The target is ribosome maturation factor RimP from Prochlorococcus marinus.

Target sequence: MSNQTVSELKDLTAKSATNYGFDVTDFKMFTHLNPLSIQVNIRHKNPDKKVTIDDCSILSQYIDEAIQGSSILDQPFNLEISSEGISDFLTEEKDFQTFKGFPVEVSYQDLKKIEQQTNGLLLKRTDNELQINQKGKTQRIPVEDVIQVRLTTPAG

Starting minibinder: ERVRRVYVEIIEGNFRARIFIFILIPDPDSPDAKKIFYVNIEVEAKLPDGRFRVAQANFMEVIPGSDEAVERRIEEIIREAEESFEARIRRKQ

Predicted structure:
């Protein structure tokens, strides 16, 4: 499979997704398979909207028709359209609002620049601080010191 | 530690849906505590020419903790997958 063919399919796919309000976040071709497989990950351009199974189903039909009509690829192919994966890590402001009250693990640097980990229930993230509840006691961690925040499963 | 797992498979002709729901219960001692749903829905269609087309959605939701709300949301997710079959059938017919 030529790099030109892959690039053209990727561009066609991205253009088709854009017409329906989606971004392509990943594009892969598995040319060793027979039929070959095209796998595409998408996300909604509006960050407040979730990608539904109906969105993926409708888009898969639209993209399949676009590829078949293009003459770019002259052999059979299987097509998979998926929403992008779910991350356990909280990164955007929306995540911290959504998961208020849920157990998290926070990795951060202390005053000596040593990486520390702490667990608690997420309270909020302001411009200056990440706040968690640890058995009724609020722990406050400066946002600039936070390395990552991850959702955890409560210990049994 | 409380995790509830729901798996449903639906097969109708050339269509197959697989639904996985992981339900995290952060406070099992409080039955009204919010729950997190981690949902994967996969719908596969076998096309008339023998090719396969797959649609997959992954999402996470926070659900009110009542048993009724949890069961209602599970049923809604299953229905969403079933209705995806109908949308694909109507667009093909």
């Amino acid at each position: 499979m030529s790099n030109q063919t892959v690039s053209e399919l990727k561009d066609l796919t991205a253009k088709s997704a854009t017409n329906y309000g989606f971004d392509v976040t990943d594009f892969k071709m598995f040319t060793h398979l027979n039929p070959l497989s095209i796998q595409v990950n998408i996300r909604h351009k509006n960050p407040d909207k979730k990608v539904t199974i109906d969105d993926c189903s409708i888009l898969s039909q639209y993209i399949d028709e676009a590829i078949q009509g293009s003459s770019i690829l002259d052999q059979p192919f299987n097509l998979e359209i998926s929403s992008e994966g779910i991350s356990d890590f909280l990164t955007e402001e929306k995540d911290f609002q959504t998961f208020k009250g849920f157990p998290v693990e926070v990795s951060y640097q202390d005053l000596k620049k040593i990486e520390q980990q702490t667990n608690g229930l997420l309270l909020k993230r302001t411009d200056n601080e990440l706040q968690i509840n640890q058995k009724g006691k609020t722990q406050r961690i400066p946002v600039e010191d936070v390395i990552q925040v991850r959702l955890t499963t409560p210990a049994g | 530690e409380r995790v509830r797992r729901v798996y449903v498979e639906i097969i109708e002709g050339n269509f197959r849906a697989r639904i996985f729901i992981f339900i995290l219960i952060p406070d099992p001692d409080s039955p009204d505590a919010k729950k997190i749903f981690y949902v994967n829905i996969e719908v596969e269609a076998k096309l008339p020419d023998g090719r396969f087309r797959v649609a997959q959605a992954n999402f996470m939701e926070v659900i009110p903790g009542s048993d009724e709300a949890v069961e209602r949301r599970i049923e809604e997710i299953i229905r969403e997958a079933e209705e995806s079959f109908e949308a694909r059938i109507r667009r093909k017919q």

All structures and outcomes described here were predicted by computer, and none was measured in the laboratory.

## Candidate 1

After Gln56→Ala and Lys92→Phe, the binder was predicted to hold the target more loosely than the starting design did. Binder residue 56 lay in strand 4, which paired with a target strand. Alanine kept the backbone hydrogen bonds to target Ile81 and Ser83 but lost glutamine's side-chain bonds to target Glu80 and Ser82. On the binder's helix, Phe92 settled against target Gln61 and Tyr62. The pose also shifted, and neither change could be blamed alone.

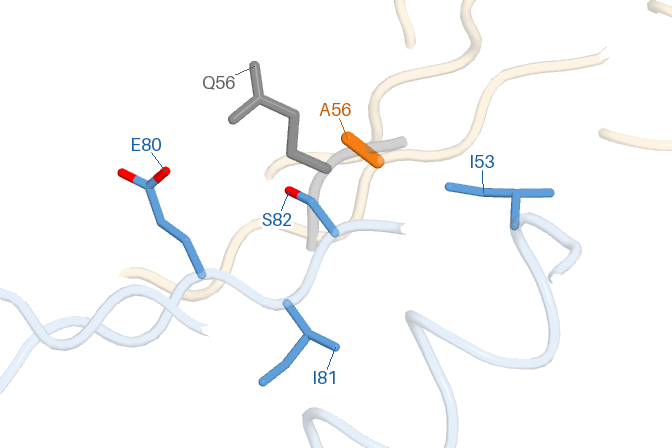
Gln56→Ala near target Glu80, Ile81 and Ser82, with the old side chain gray, the new one orange and target residues blue. In every panel, a dashed line is a polar contact in that particular model; the text goes by what most predictions agree on, which may be fewer bonds.

## Candidate 2

The variant with Leu24→Tyr, Val43→Phe and Lys92→Phe was predicted to bind more strongly than the starting design. In binder strand 2, Leu24 had rested on target Pro154, whereas Tyr24 met target Phe102, a plausibly favorable pairing of aromatic rings. In strand 3, Phe43 offered target Ile53 a larger hydrophobic partner than valine had. Binder Phe92 made no lasting contact in the shifted pose. Their separate contributions were unclear, and all three were carried forward in the best design so far.

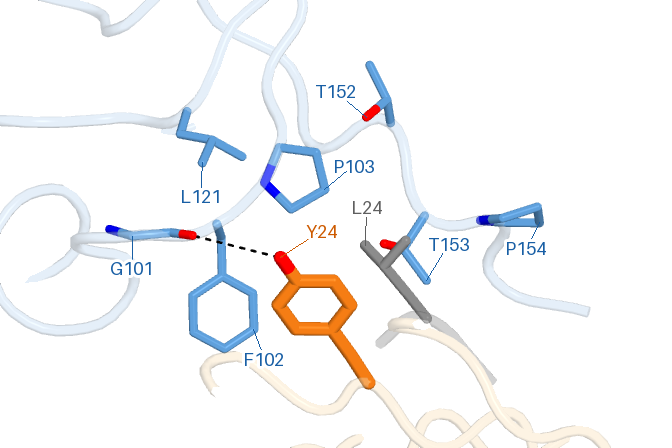
Leu24→Tyr near target Phe102, Pro103 and Pro154.

## Candidate 3

The binder with Asn58→Trp and Met60→Gly was expected to bind less avidly than the best design so far. In strand 4, Trp58 kept the backbone bond to target Ser83 and reached target Gly85, Thr153 and Pro154. Glycine, however, gave up nearly all of methionine's packing against target Ile86 and Phe99. Uncovering that hydrophobic patch, or loosening the strand with glycine, may have outweighed the new contacts.

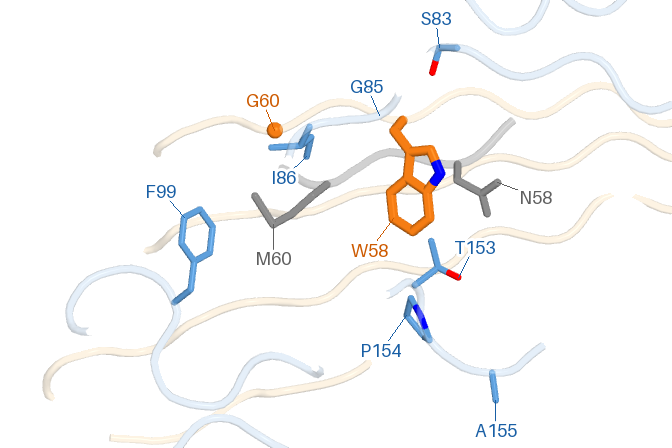
Asn58→Trp and Met60→Gly near target Ser83, Ile86, Phe99 and Pro154.

## Candidate 4

After Phe43→Val and Asn58→Phe, the binder's modelled grip was looser than that of the best design so far. Val43 still touched target Ile53, and Phe58 added packing against target Ile86 while retaining the backbone bond to target Ser83. The smaller side chain at 43 or the bulky ring at 58 could have been responsible; the contacts did not settle which.

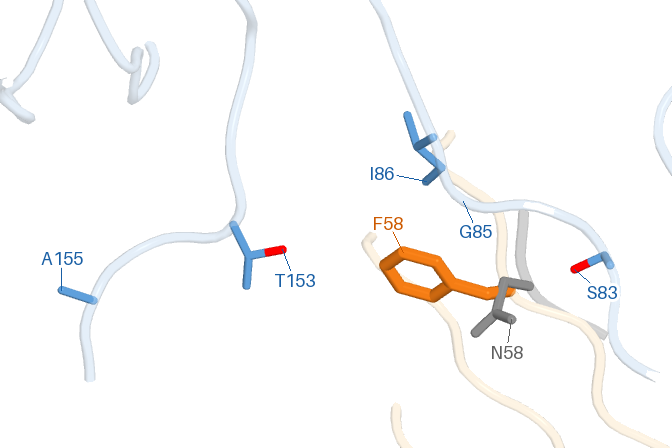
Asn58→Phe near target Ser83, Gly85 and Ile86.

## Candidate 5

The variant with Tyr24→Phe, Ile41→Ser and Arg53→Ala was predicted to bind far less strongly than the best design so far. From binder strand 4, Arg53 had formed a salt bridge with target Asp64 and a hydrogen bond to the backbone of target Phe77. Alanine could make neither. Phe24 stayed on target Phe102, while Ser41 put a small polar group against the hydrophobic target Ile53. The changes at 53 and 41 were both plausible causes, although binder Arg51 took over the salt bridge in the shifted pose.

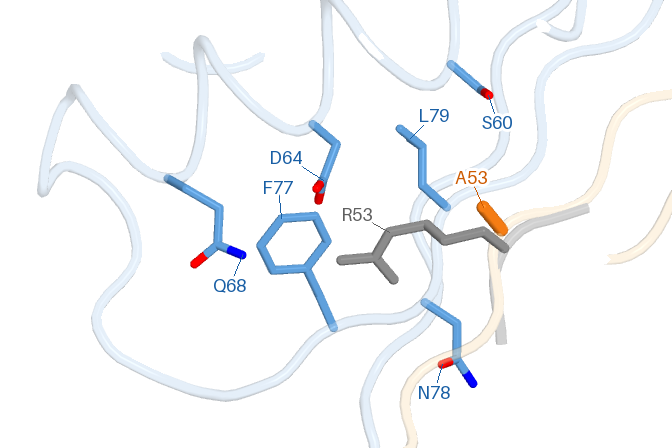
Arg53→Ala near target Ser60, Asp64, Phe77 and Leu79.

## Candidate 6

With Ile36→Trp and Arg91→Asn, the binder was expected to bind far less avidly than the best design so far. Ile36 in strand 3 had lain against target Phe102, and Arg91 on the helix had hydrogen-bonded to target Gln61. Tryptophan may have been too large or asparagine too short, but the binder could not be placed reliably, so its new contacts were unknown.

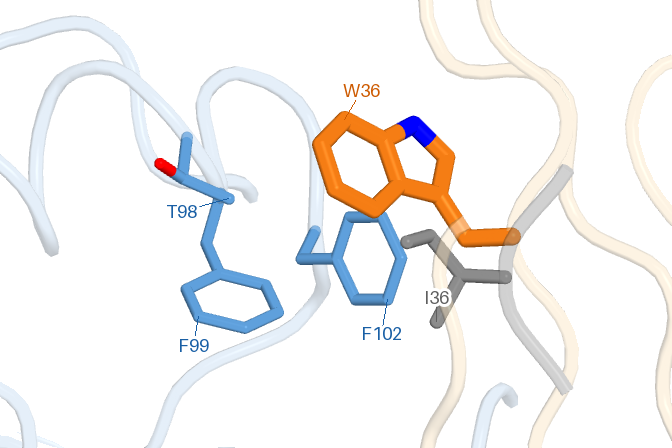
Ile36→Trp with target Thr98, Phe99 and Phe102.

## Candidate 7

After Asn40→Tyr and Val54→Leu, the binder was computed to hold on about as tightly as the best design so far. Tyr40 in strand 3 reached target Thr153, where asparagine had had no regular partner. Leu54, like valine, touched target Glu80 and made backbone bonds to target Leu79 and Ile81. The extra contact brought no evident benefit, and neither change was kept.

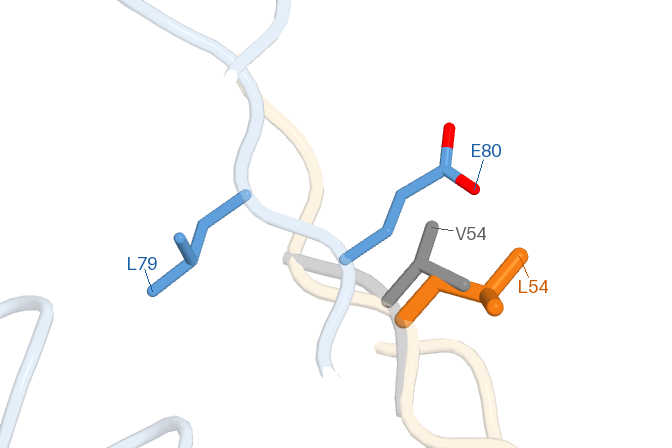
Val54→Leu near target Leu79 and Glu80.

## Candidate 8

The variant with Tyr24→Leu and Gln56→His was predicted to bind about as strongly as the best design so far. Binder residue 24 moved from target Phe102 to Pro103. His56 hydrogen-bonded to target Glu80 instead of Ser82, with its backbone pairing intact. Unless the two changes offset each other, the ring at 24 was dispensable.

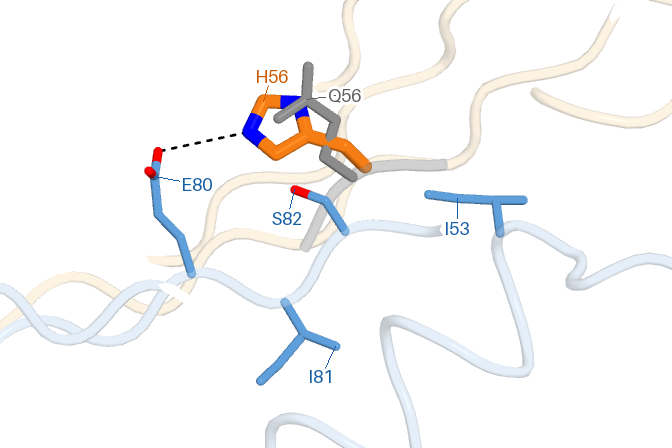
Gln56→His near target Glu80, Ile81 and Ser82.

## Candidate 9

The binder with Arg51→Gln, Ala57→Asn and Ser84→Arg was expected to bind much less avidly than the best design so far. Arg51 had touched target Pro35 and Pro76, Ala57 had sat against target Ile53, and Ser84 on the helix had grazed target Ile53 and Asp54. Larger polar groups may have crowded that isoleucine, but no trustworthy arrangement of the complex emerged to confirm it.

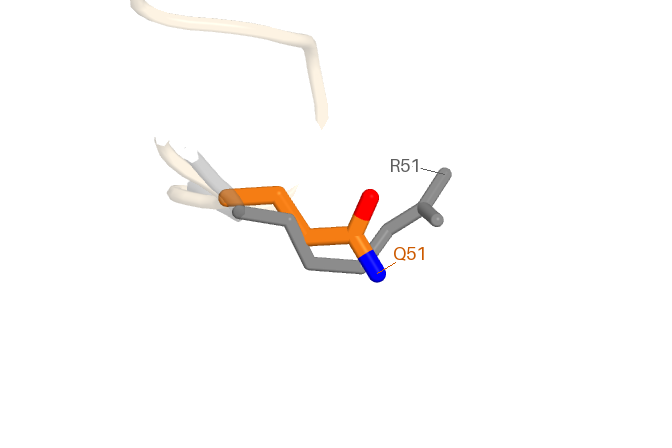
Arg51→Gln, with the earlier binder superimposed on the new pose.

## Candidate 10

After Phe22→Asp and Val54→Lys, the predicted hold was about as tight as that of the best design so far. In binder strand 2, Asp22 lost phenylalanine's contact with target Pro154, apparently at little cost. Lys54 preserved valine's backbone bonds and lay against target Glu80, yet the opposite charges formed no salt bridge.

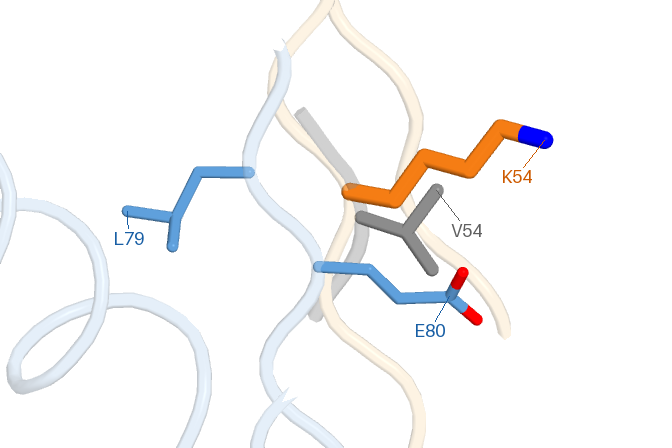
Val54→Lys near target Leu79 and Glu80.

## Candidate 11

The variant with Val54→Tyr, Ala57→Leu and Ser84→Ile roughly matched the best design so far in computed binding strength. Tyr54 kept the strand pairing, again suggesting that the backbone mattered most there. Leu57 extended alanine's contact with target Ile53 to Val51 and Thr52, and Ile84 met target Ile53 and Asp54 more fully than serine had. The pose shifted and contacts elsewhere were exchanged, perhaps cancelling any gain.

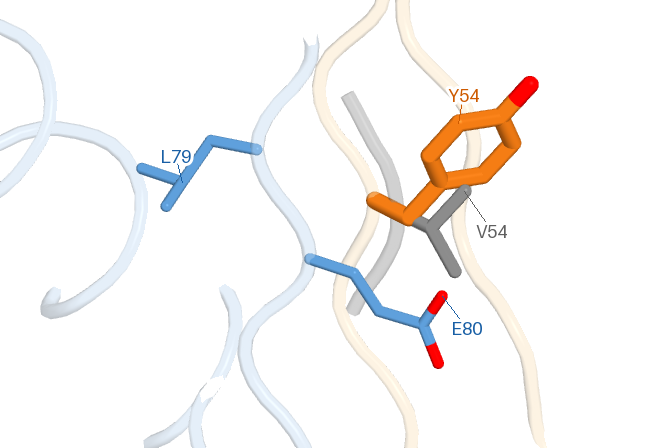
Val54→Tyr near target Leu79 and Glu80.

## Candidate 12

With Phe22→Leu, Tyr24→Met and Ser84→Phe, the binder was expected to bind about as avidly as the best design so far. Leu22 let go of target Pro154, while Met24 left target Phe102 for Pro103 and the stretch from Thr152 to Pro154. Phe84 covered target Ile53 and Asp54. Once more, added bulk at 84 came with a shifted pose and no net advantage.

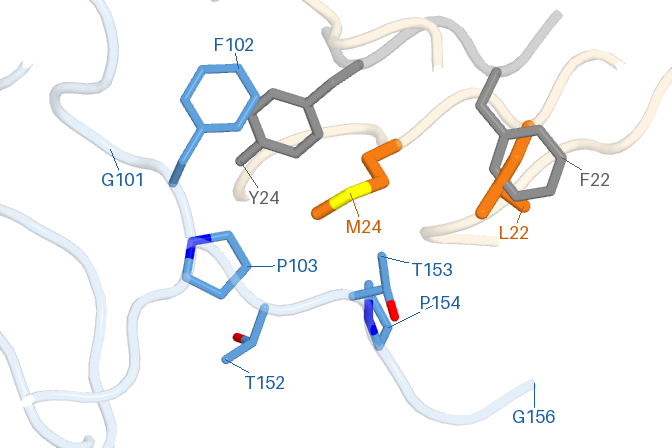
Tyr24→Met and Phe22→Leu near target Phe102, Pro103, Thr153 and Pro154.

## Candidate 13

After Arg51→Val, Ala55→Met and Arg91→Met, the binder was modelled as holding on about as tightly as the best design so far. Val51 only brushed the target prolines that arginine had rested on. Met55 in strand 4 added target Ser60 to its contacts with target Cys56 and Ser57, and Met91 traded a hydrogen bond to target Gln61 for packing against Ile58. Gains and losses may have balanced.

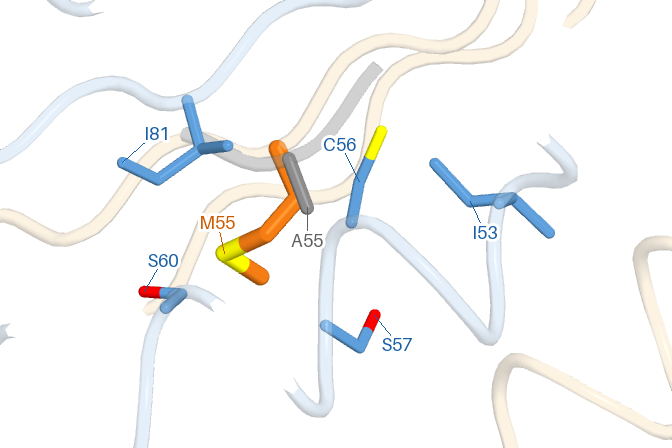
Ala55→Met near target Cys56, Ser57 and Ser60.

## Candidate 14

The variant with Phe52→Ile and Gln56→Ala was predicted to bind slightly more strongly than the best design so far, and both changes were carried forward. Ile52 lost the ring's packing against target Asn78 but kept its backbone bonds to target Asn78 and Leu79. Ala56 lost the hydrogen bond to target Ser82 while staying paired with the target strand. Nearby, binder Arg51 gained a salt bridge to target Asp64.

Isoleucine's preference for strands may have helped, though the contacts gave no clear explanation. Gln56→Ala had also appeared in the unfavorable first candidate, a reminder that a combined result cannot be assigned to one change.

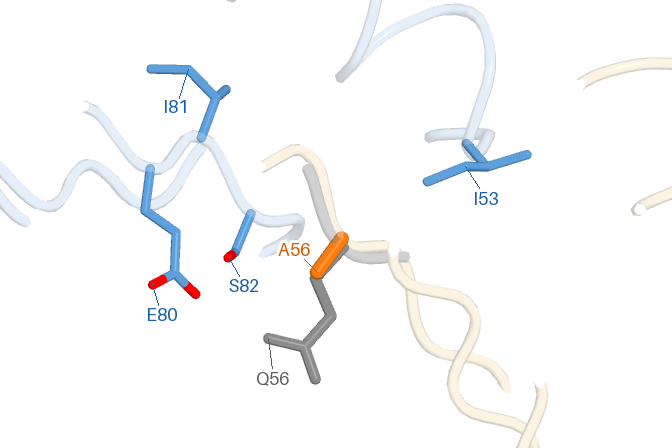
Gln56→Ala near target Ile53, Glu80, Ile81 and Ser82.

## Candidate 15

The binder with Tyr38→Arg and Arg88→Phe was expected to bind about as avidly as the best design so far. In strand 3, Tyr38 had only skimmed target Ile86 and Leu151, whereas Arg38 formed a salt bridge with target Asp88 and hydrogen bonds to target Thr153 and the Pro154 backbone. Binder Phe88 stayed against target Ser57 but lost arginine's hydrogen bonds to that serine and to target Gln61. The trade appeared even, and neither change was kept.

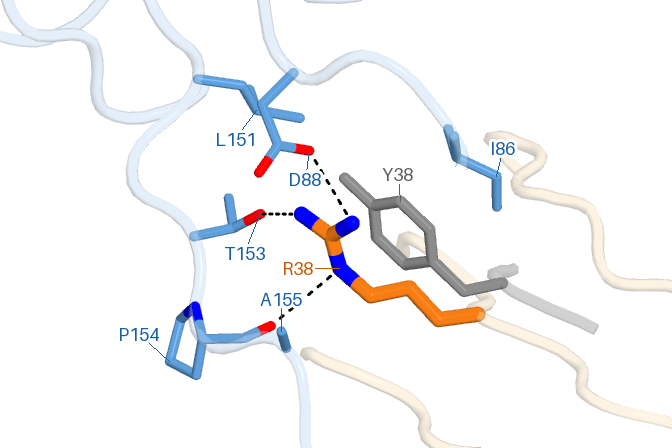
Tyr38→Arg near target Ile86, Asp88, Thr153 and Pro154.

## Candidate 16

After Arg51→Tyr and Arg53→Leu, the binder was predicted to hold on more loosely than the best design so far. Both arginines had formed salt bridges with target Asp64. Tyr51 found no stable partner, Leu53 lay against target Glu80 instead, and binder Ile52 lost its backbone bonds. Removing both positive charges seemed to release this end of strand 4.

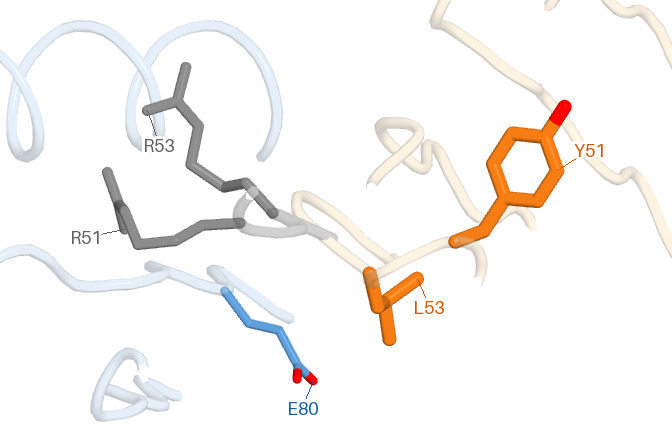
Arg53→Leu and Arg51→Tyr with target Glu80, the earlier binder superimposed on the new pose.

## Candidate 17

The variant with Ile36→Met and Ser84→Asp was computed to bind less strongly than the best design so far. Met36 stayed on target Phe102 but exchanged target Phe99 for Pro103 and Leu151. Ser84 had hydrogen-bonded to target Asp54, and aspartate put a second negative charge there. Repulsion was a likely contributor, and binder Ile41 and Phe43 also came away from target Ile53.

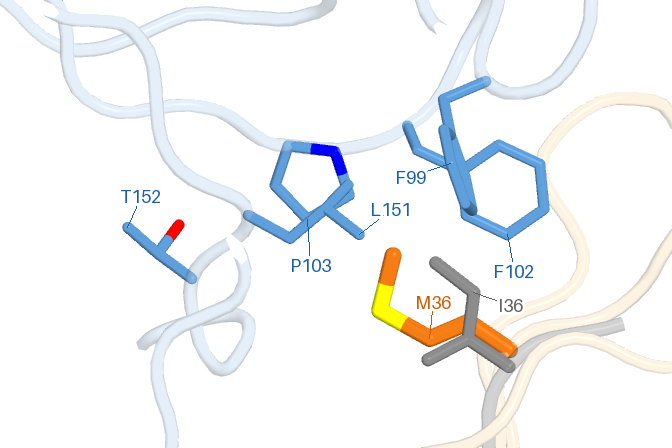
Ile36→Met near target Phe99, Phe102, Pro103 and Leu151.

## Candidate 18

The binder with Ala87→Arg and Arg88→Phe was expected to bind slightly more avidly than the best design so far, and both helix changes were kept. Ala87 had made no consistent contact, but Arg87 reached target Asp54 to form a salt bridge. Phe88 again rested on target Ser57 without arginine's hydrogen bonds. The new charge pair was a plausible source of the gain, though it was never tried alone.

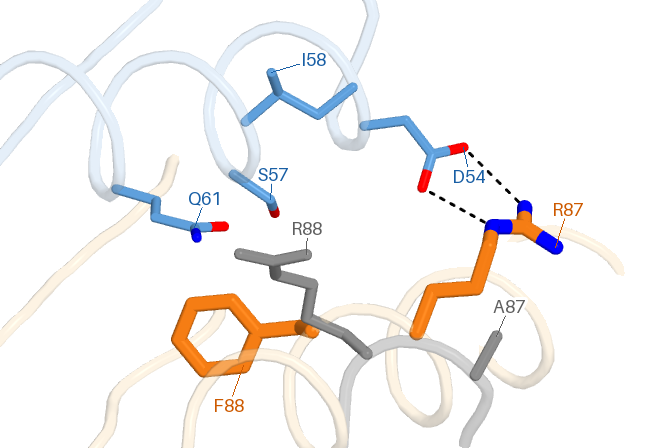
Arg88→Phe and Ala87→Arg near target Asp54, Ser57, Ile58 and Gln61.

## The resulting design

Candidate 18 was the best overall, with predicted binding far stronger than that of the starting design. It carried Leu24→Tyr, Val43→Phe, Phe52→Ile, Gln56→Ala, Ala87→Arg, Arg88→Phe and Lys92→Phe.

Final sequence: ERVRRVYVEIIEGNFRARIFIFIYIPDPDSPDAKKIFYVNIEFEAKLPDGRIRVAAANFMEVIPGSDEAVERRIEEIIREAEESFERFIRRFQ

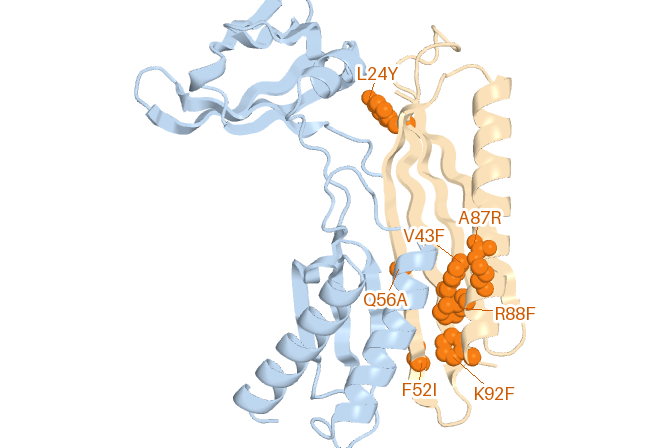
The whole final complex, with the target pale blue, the binder pale orange and side chains that differ from the start as orange spheres.

The predictions favored a binder whose strand 4 bonded through the backbone of residues 52, 54, 56 and 58 to the target strand from Asn78 to Ser83. Side chains at 54 could vary widely, and 56 did not need a polar one. Hydrophobic contacts flanked this pairing: binder Ile41, Phe43 and Ala57 covered target Ile53, while binder Tyr24, Ile36, Met60 and Val62 met the patch around target Ile86, Phe99 and Phe102. Positive side chains suited the acidic residues of the target helix, with binder Arg53 facing target Asp64 and binder Arg87 facing target Asp54.

The predictions disfavored designs that removed binder Arg53, placed an acid beside target Asp54, put serine at 41 or larger polar groups at 57 and 84, cut Met60 down to glycine, or introduced large rings at 36 or 58. Each of these came with other changes, so the individual warnings remained inferences. Extra contacts with the target's C-terminal tail brought no clear predicted benefit.